Side-chain swaps in a minibinder against FliT

The target is the flagellar protein FliT from Castellaniella sp.

Target sequence: MNSPTHASAPSSPIPEARTLLQYQNIALLSGKMLSLARTYQWDDLLGVYGHYAEAVHDLKDLPSTAPANQHQTRRLLHRTLEHDARLRALLNPEIARLGHLLGHDRRKKSLLRQYGAPQPTPLA

Starting minibinder sequence: NDDEGFKAFKKAEERVKKKKKKIKKNASSSSAERSALLEEEADLALIEAFAEYLERQLRKRLEEEDDQ

Computed backbone of the complex, before any changes:
Amino acid sequence: MNSPTHASAPSSPIPEARTLLQYQNIALLSGKMLSLARTYQWDDLLGVYGHYAEAVHDLKDLPSTAPANQHQTRRLLHRTLEHDARLRALLNPEIARLGHLLGHDRRKKSLLRQYGAPQPTPLA
Amino acid sequence: NDDEGFKAFKKAEERVKKKKKKIKKNASSSSAERSALLEEEADLALIEAFAEYLERQLRKRLEEEDDQ
């Protein structure tokens, strides 16, 4: 038996090329999430966010980028971080709006059962 | 060794999925709009809870790339 008969050489992209492609994918997904938030397509957001979280996690299995790609890598990661910051700025008012519509007054016991938090002392 | 933050995210995803299933099961026909709002709230709360974690992972990777 010849388990490694004529084992095909791996002709897939070299590992550093996969790393750069992953940074491009991450930046693309972050831009998609921002677009969904800007167009109020909240129902679609978590699915894309799950793919984004998975893609970020998968970086752990990928080597650092090649030195020739360091500038492009830095630009892609900074773009992703900018998309993230803008997304979070859109999330905050939407979460507040949902709380208002659902009658979730966090300063009262409206969510006590769900969160189990004690009633905070009023600051003002 | 393993990424505890990502494992926590996957667990939270499953909890949101189960919570949404319970919301749909408990919804009456007269409360369908409230059920949709509760589902959106669960989704966005999950994203909000893990946004800082994912940002930190990206910044850590950026530092690792700069140090190589």
């Amino acid at each position: 038996m010849n388990s490694p008969t004529h084992a095909s050489a791996p002709s897939s992209p070299i590992p550093e090329a996969r790393t750069l492609l992953q940074y491009q994918n991450i930046a693309l997904l972050s831009g998609k999430m921002l677009s969904l938030a800007r167009t109020y397509q909240w129902d679609d957001l978590l699915g894309v966010y799950g793919h984004y979280a998975e893609a970020v996690h998968d970086l752990k299995d990928l080597p650092s980028t090649a030195p020739a790609n360091q500038h492009q890598t830095r630009r892609l990661l900074h773009r992703t971080l900018e998309h993230d910051a803008r997304l979070r700025a859109l999330l905050n008012p939407e979460i507040a709006r949902l709380g208002h519509l659902l009658g979730h007054d966090r300063r009262k016991k409206s969510l006590l059962r769900q969160y189990g938090a004690p009633q905070p002392t009023p600051l003002a | 060794n393993d990424d505890e933050g990502f494992k926590a995210f996957k667990k939270a995803e499953e909890r949101v999925k189960k919570k949404k299933k319970k919301i749909k099961k408990n919804a009456s026909s007269s409360s369908a709009e409230r059920s949709a709002l509760l589902e959106e709230e669960a989704d966005l709360a999950l994203i909000e809870a893990f946004a800082e974690y994912l940002e930190r992972q990206l910044r850590k990777r950026l530092e690792e790339e700069d140090d190589q």

All structures and outcomes here are computed, with each trial judged on a predicted interface rather than a laboratory measurement.

The first trial swaps binder Glu41 to Leu, Asp43 to Ile and Ala51 to Ile, all in the second helix. Glu41 lies against target Leu102 and hydrogen-bonds to His104, while Asp43 touches target Leu46 and Ala51 meets target Arg88. The modelled interface deteriorates, so the starting sequence remains the working design. Leu41 finds a largely nonpolar target patch around Ile95 and Leu98, and Ile51 reaches target Met33, Tyr52 and Leu87, but binder Phe9 leaves target Tyr49, Gly50 and Ala53. Added bulk on one helix may unseat the other.

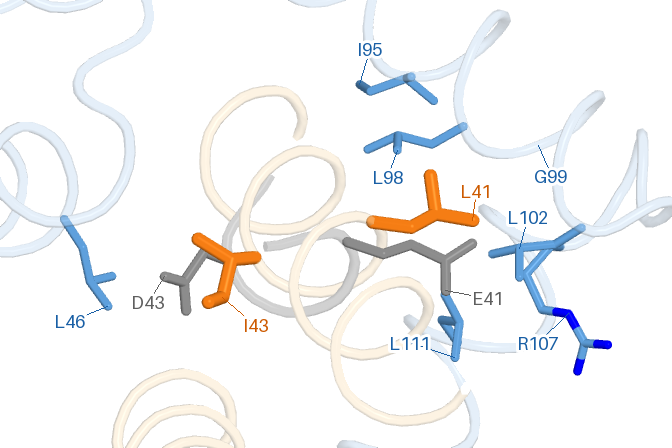
Glu41 to Leu and Asp43 to Ile near target Leu46, Ile95, Leu98 and Leu102, with old side chains gray, new ones orange and target residues blue. The close-ups each come from a single predicted structure, whose polar contacts are dashed; the text counts only contacts that most of the models share.

The second trial changes Glu40 to Tyr, Gln57 to Arg and Leu62 to Phe along the same helix. Glu40 rests on target Trp42 and Leu98 near the like-charged Glu94, Gln57 grazes target Val56, and Leu62 sits among target Arg74, Leu77 and His78. A large deterioration of the modelled interface follows, and the swaps are dropped. Tyr40 hydrogen-bonds to target Trp42 and Glu94, but binder Leu37 loses target Leu98 and Leu101, and Phe62 lacks the His78 contact. The rings may disrupt more packing than their bonds repay.

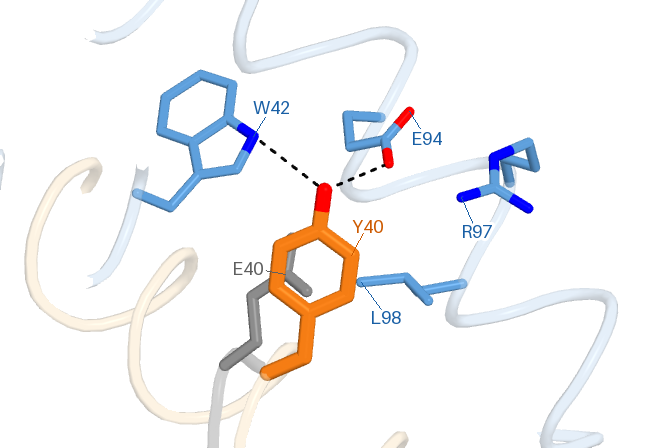
Glu40 to Tyr beside target Trp42, Glu94, Arg97 and Leu98.

The third trial combines Lys24 to Arg in the first helix with Ala36 to Gln and Glu40 to Asn in the second. Only Glu40, on target Trp42 and Leu98, has steady contacts beforehand. The modelled interface improves, and this variant becomes the working design. Asn40 keeps the Trp42 contact, Gln36 brushes target Asp43, and Arg24 finds no lasting partner. Relief of the repulsion with target Glu94 is a plausible cause, although no swap is tested alone.

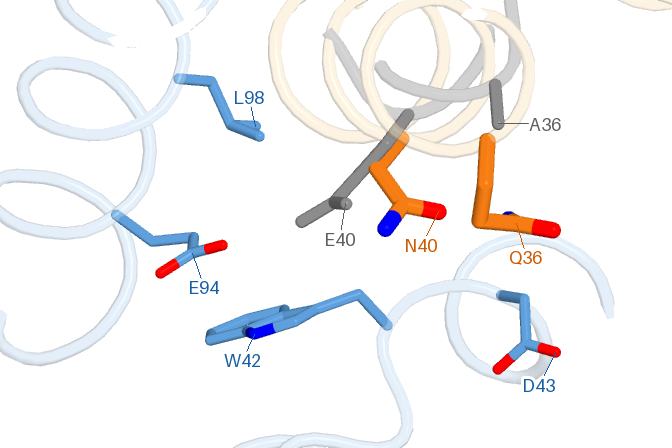
Glu40 to Asn and Ala36 to Gln with target Trp42, Asp43, Glu94 and Leu98.

In the fourth trial, the second helix takes Glu41 to Lys, Leu46 to His and Arg61 to Tyr. Glu41 touches target Leu98 and Leu102, and binder Leu46 meets the target's own Leu46. Arg61 hydrogen-bonds to target Tyr23 and the backbone of target Leu59, Leu62 and Pro63. The modelled interface deteriorates sharply, and the working design stands. Tyr61 bonds to the backbone of target Lys60 instead, and binder Glu65 loses Tyr23. A lone hydroxyl probably cannot replace arginine's spread of hydrogen-bond donors, though the other swaps may contribute.

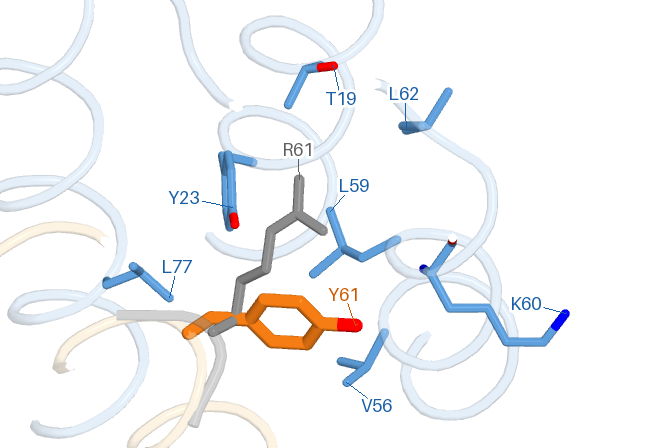
Arg61 to Tyr among target Tyr23, Leu59, Lys60, Leu62 and Leu77.

The fifth trial swaps Asp66 to Met at the end of the second helix, where the aspartate forms a salt bridge with target Arg74. The modelled interface is essentially unchanged, and Asp66 stays. Methionine lies along Arg74, so its packing may roughly offset the lost charge pair.

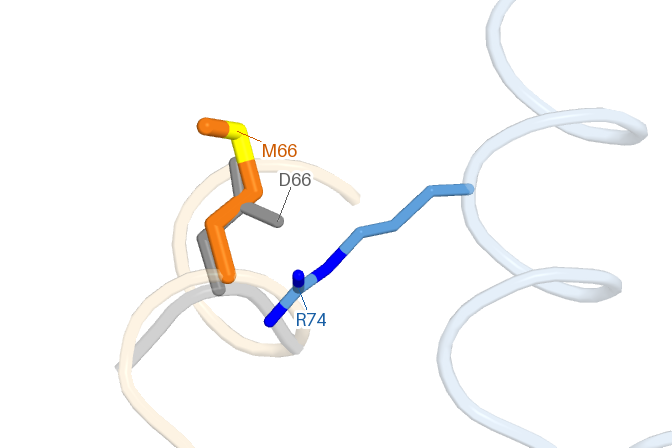
Asp66 to Met next to target Arg74.

The sixth trial makes Arg34 to Glu, Leu46 to Glu and Phe50 to Trp in the second helix. Arg34 touches target Leu102 and hydrogen-bonds to its backbone, Leu46 contacts target Leu46, and Phe50 skims target Tyr49. The modelled interface deteriorates greatly, and none is kept. Trp50 settles against target Tyr49 and Ala53, but both glutamates make only faint contact. Glutamate cannot donate arginine's backbone bond and poorly suits a leucine partner, and either problem could matter.

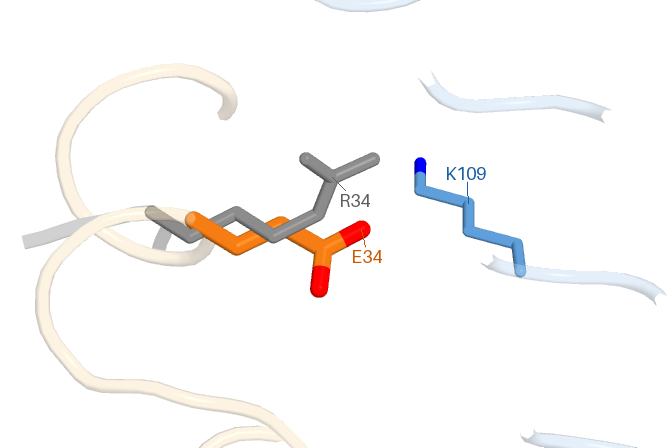
Arg34 to Glu near target Lys109, with the old binder laid onto the new pose.

The seventh trial joins Phe6 to Met and Phe9 to Ile in the first helix with Ala51 to Arg in the second. Phe6 covers target Ala53, Glu54 and His57, Phe9 covers target Tyr49, Gly50 and Ala53, and Ala51 touches target Arg88. With these swaps the modelled interface deteriorates, and they are set aside. Met6 and Ile9 hardly reach the target, suggesting that the broad rings matter. Arg51 pairs with target Asp84 but approaches the positive Arg88, which loses its salt bridge to binder Glu55.

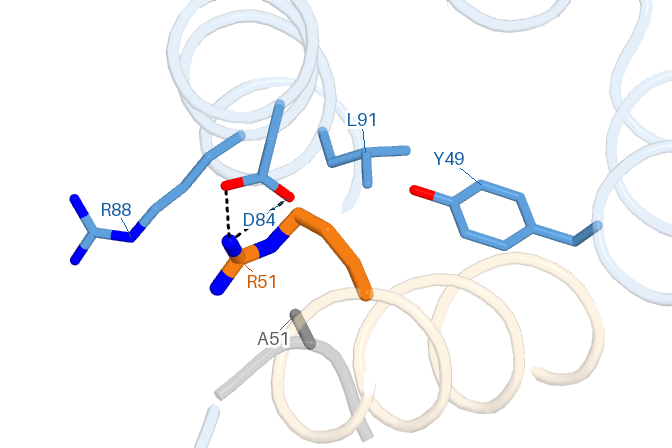
Ala51 to Arg with target Tyr49, Asp84, Arg88 and Leu91.

The eighth trial changes only Ala51 to Glu, at the same contact with target Arg88. The modelled interface holds about level, so alanine remains. Glu51 gains a salt bridge with Arg88 and a hydrogen bond to target Tyr49, but sits near the negative target Asp84. With both charges present on the target here, attraction and repulsion may cancel.

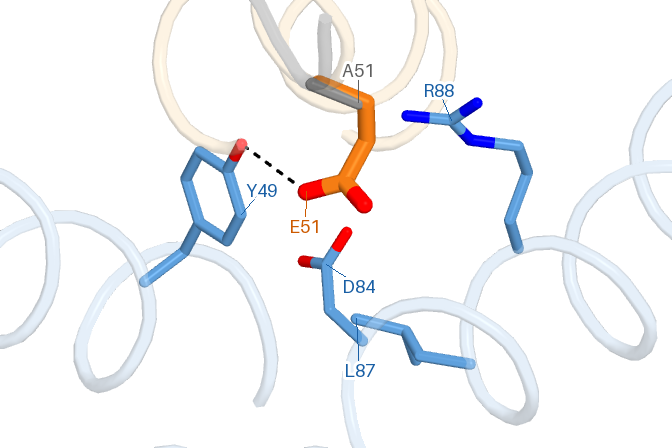
Ala51 to Glu with target Tyr49, Asp84, Leu87 and Arg88.

The ninth trial swaps Glu41 to Leu and Asp43 to Glu in the second helix, and Gln68 to Asp in the terminal loop. Glu41 touches target Leu98 and Leu102, Asp43 target Leu46, and Gln68 target Ser64. The modelled interface deteriorates markedly, and the variant is discarded. Leu41 adds target Ile95, but Glu43 comes close to target Asp43, Asp68 leaves Ser64, and binder Asn40 loses target Trp42. The longer acid at position 43 may carry its charge into repelling range.

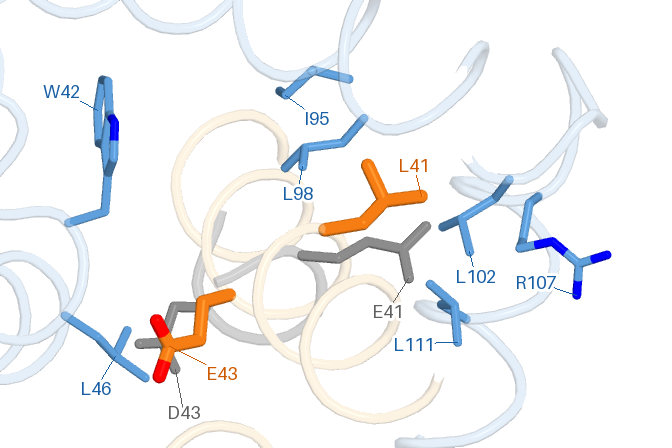
Glu41 to Leu and Asp43 to Glu near target Trp42, Leu46, Ile95, Leu98 and Leu102.

The tenth trial spans both helices with Phe6 to Val, Asp43 to Asn and Glu55 to His. Phe6 lies over target Ala53, Glu54 and His57, Asp43 meets target Leu46, and Glu55 pairs with target Arg88 near Asp84. Here the modelled interface deteriorates, leaving the working design as it was. Asn43 hydrogen-bonds to target Trp42 and Asp43, and His55 to target Asp84. However, the Arg88 salt bridge is gone and Val6 retains only His57, losses that may outweigh the new bonds.

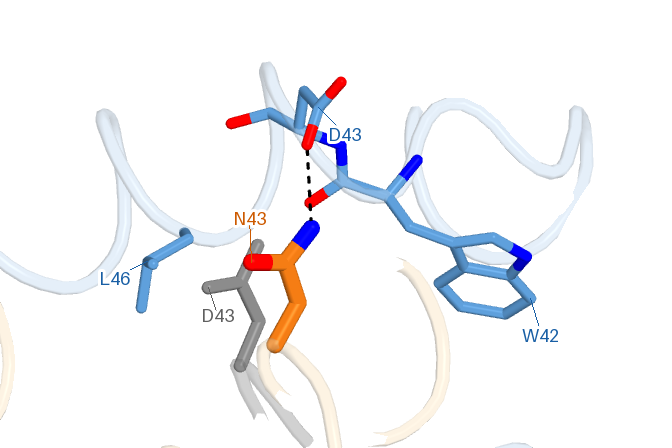
Binder Asp43 to Asn beside target Trp42, Asp43 and Leu46.

The eleventh trial isolates Glu41 to Leu, where the glutamate rests on target Leu98 and Leu102. The modelled interface deteriorates, and Glu41 is retained. Leucine keeps both partners and adds target Ile95, so the contacts do not explain the result.

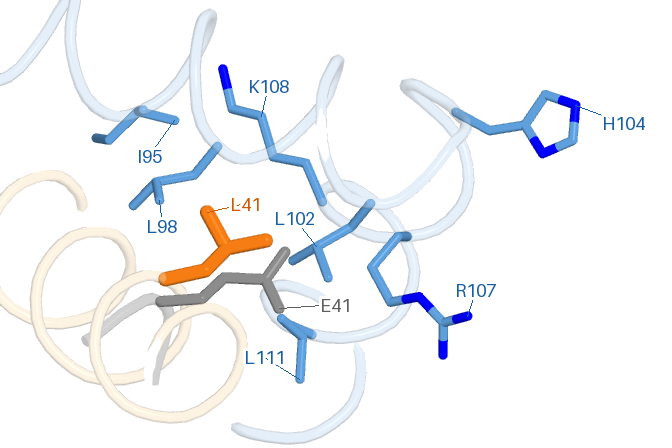
Glu41 to Leu among target Ile95, Leu98, Leu102, His104 and Lys108.

The twelfth trial swaps Leu54 to Phe in the second helix, where the leucine contacts target Tyr49, Tyr52, Ala53 and Val56. The result is an improvement in the modelled interface, and Phe54 enters the working design. The ring lies on Tyr49, Ala53 and Val56. In the binder's first helix, Lys10 gains a salt bridge with target Glu54, Ala12 meets target Tyr115, and Arg15 bonds to the backbone of target Gln114. The larger nonpolar side chain may fill this site better and help the neighbouring helix engage.

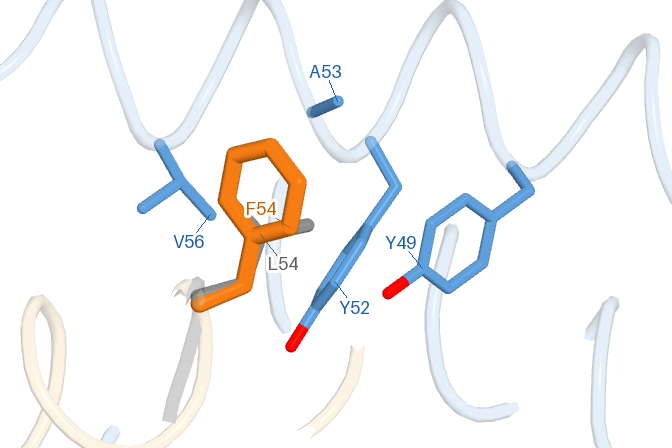
Leu54 to Phe against target Tyr49, Tyr52, Ala53 and Val56.

The thirteenth trial applies Glu41 to Leu to this working design, in which Glu41 touches target Leu98 and Leu102 and hydrogen-bonds to His104. Little changes in the modelled interface, and the swap is not adopted. Leu41 keeps the leucine contacts without the hydrogen bond, while the first helix lets go of target Gln114 and Tyr115. The contacts do not show why this is tolerated, but the swap's effect appears to depend on the surrounding design.

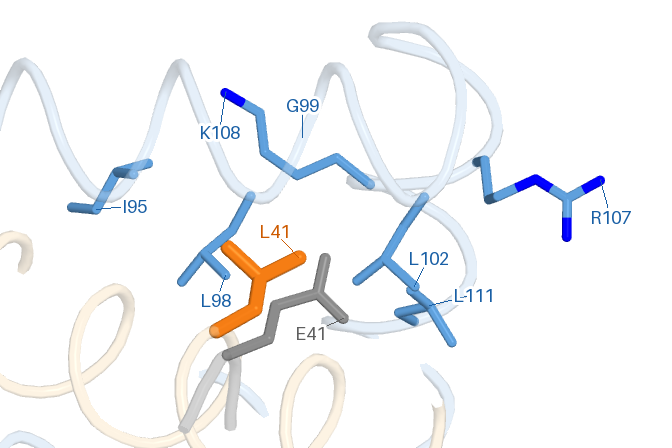
Glu41 to Leu with target Ile95, Leu98, Leu102, Lys108 and Leu111.

The fourteenth trial changes Leu58 to Lys, at a second-helix position that contacts target Val56 and Leu81. The modelled interface deteriorates severely, and leucine stays. The variant cannot be placed reliably on the target, so its contacts are unknown. A likely cause is the cost of burying a charge among nonpolar side chains.

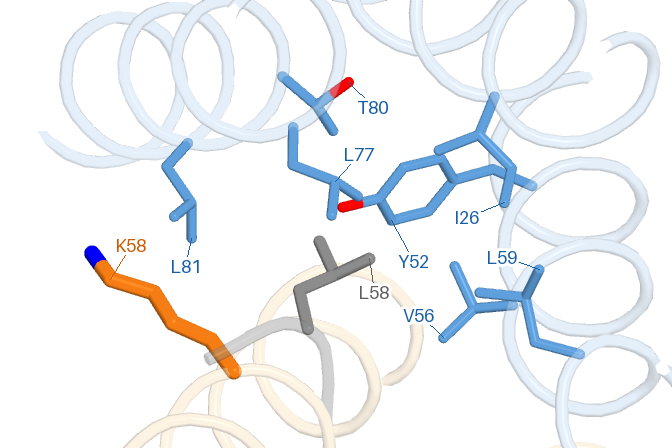
Leu58 to Lys near target Val56, Leu59, Leu77 and Leu81, with the variant laid onto the earlier design's pose.

The fifteenth trial swaps Phe9 to Glu in the first helix, where the ring covers target Tyr49, Gly50 and Ala53. This brings a large deterioration in the modelled interface, and Phe9 is kept. Glu9 only grazes Ala53, and the helix loses target Gln114 and Tyr115. The small glycine and alanine probably leave a shallow surface that suits a flat ring far better than a carboxylate.

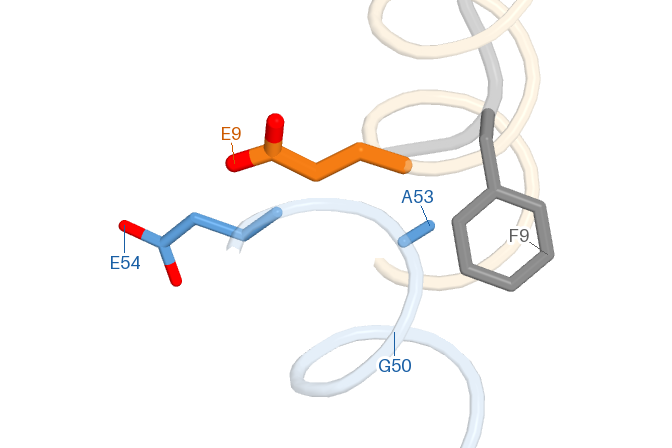
Phe9 to Glu near target Gly50, Ala53 and Glu54, with the old binder laid onto the new pose.

The sixteenth trial combines Val16 to Leu and Lys19 to Asn in the first helix with Leu46 to Asp in the second. Val16 touches target Tyr115, Lys19 brushes target Leu111, and Leu46 meets target Leu46. The modelled interface deteriorates steeply, and the swaps are dropped. None of the new residues holds a steady contact, and binder Ala12 and Arg15 lose their partners too. Lost nonpolar packing at position 16, position 46 or both is a reasonable explanation.

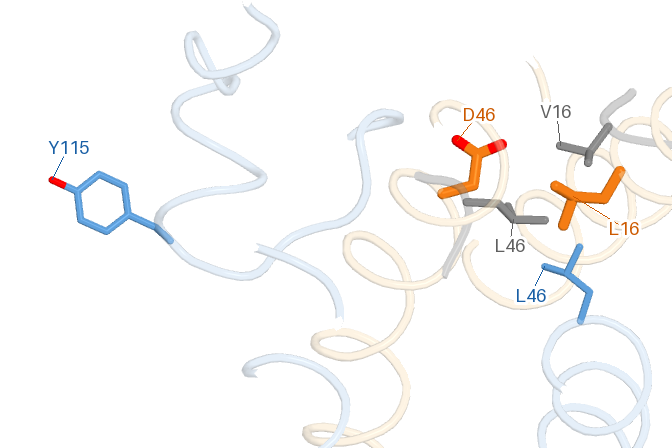
Binder Val16 to Leu and Leu46 to Asp with target Leu46 and Tyr115.

The best design overall comes from the twelfth trial. It carries Lys24 to Arg, Ala36 to Gln, Glu40 to Asn and Leu54 to Phe, and its confidently modelled interface improves on the start.

Final sequence: NDDEGFKAFKKAEERVKKKKKKIRKNASSSSAERSQLLENEADLALIEAFAEYFERQLRKRLEEEDDQ

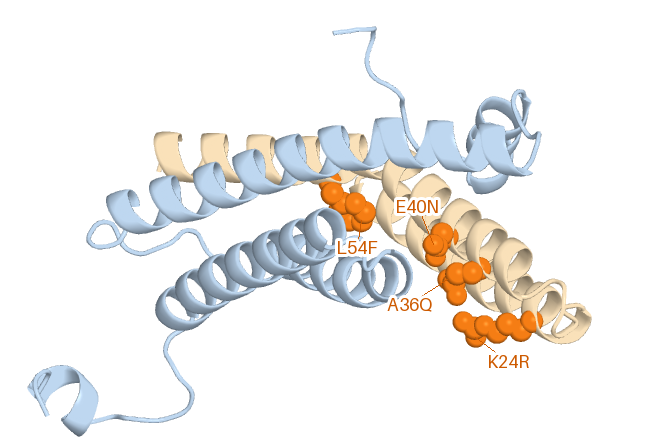
The whole final complex, with the target pale blue, the binder pale orange and side chains that differ from the start as orange spheres.

Against FliT, the predictions favor a nonpolar core. Single swaps give the clearest support: binder position 54 does better with phenylalanine than leucine, position 9 needs its ring rather than an acid over target Gly50 and Ala53, and position 58 needs leucine rather than lysine against target Val56 and Leu81. Combined swaps suggest keeping binder Phe6, Val16, Leu46 and Leu62. Binder Leu37, Leu44 and Ile47 also pack against the target, but are never varied.

Around this core, the favored design has Arg34 beside target Leu102, Arg61 bonding to the target backbone, Glu55 paired with target Arg88, and a modest neutral side chain at position 40 near target Glu94, all on evidence from combined swaps. Binder position 51 tolerates glutamate and position 66 methionine, without gain. The predictions argue against placing charge on nonpolar patches, bringing like charges together, or replacing binder Glu41 with leucine, which never helps even when it touches more of the target.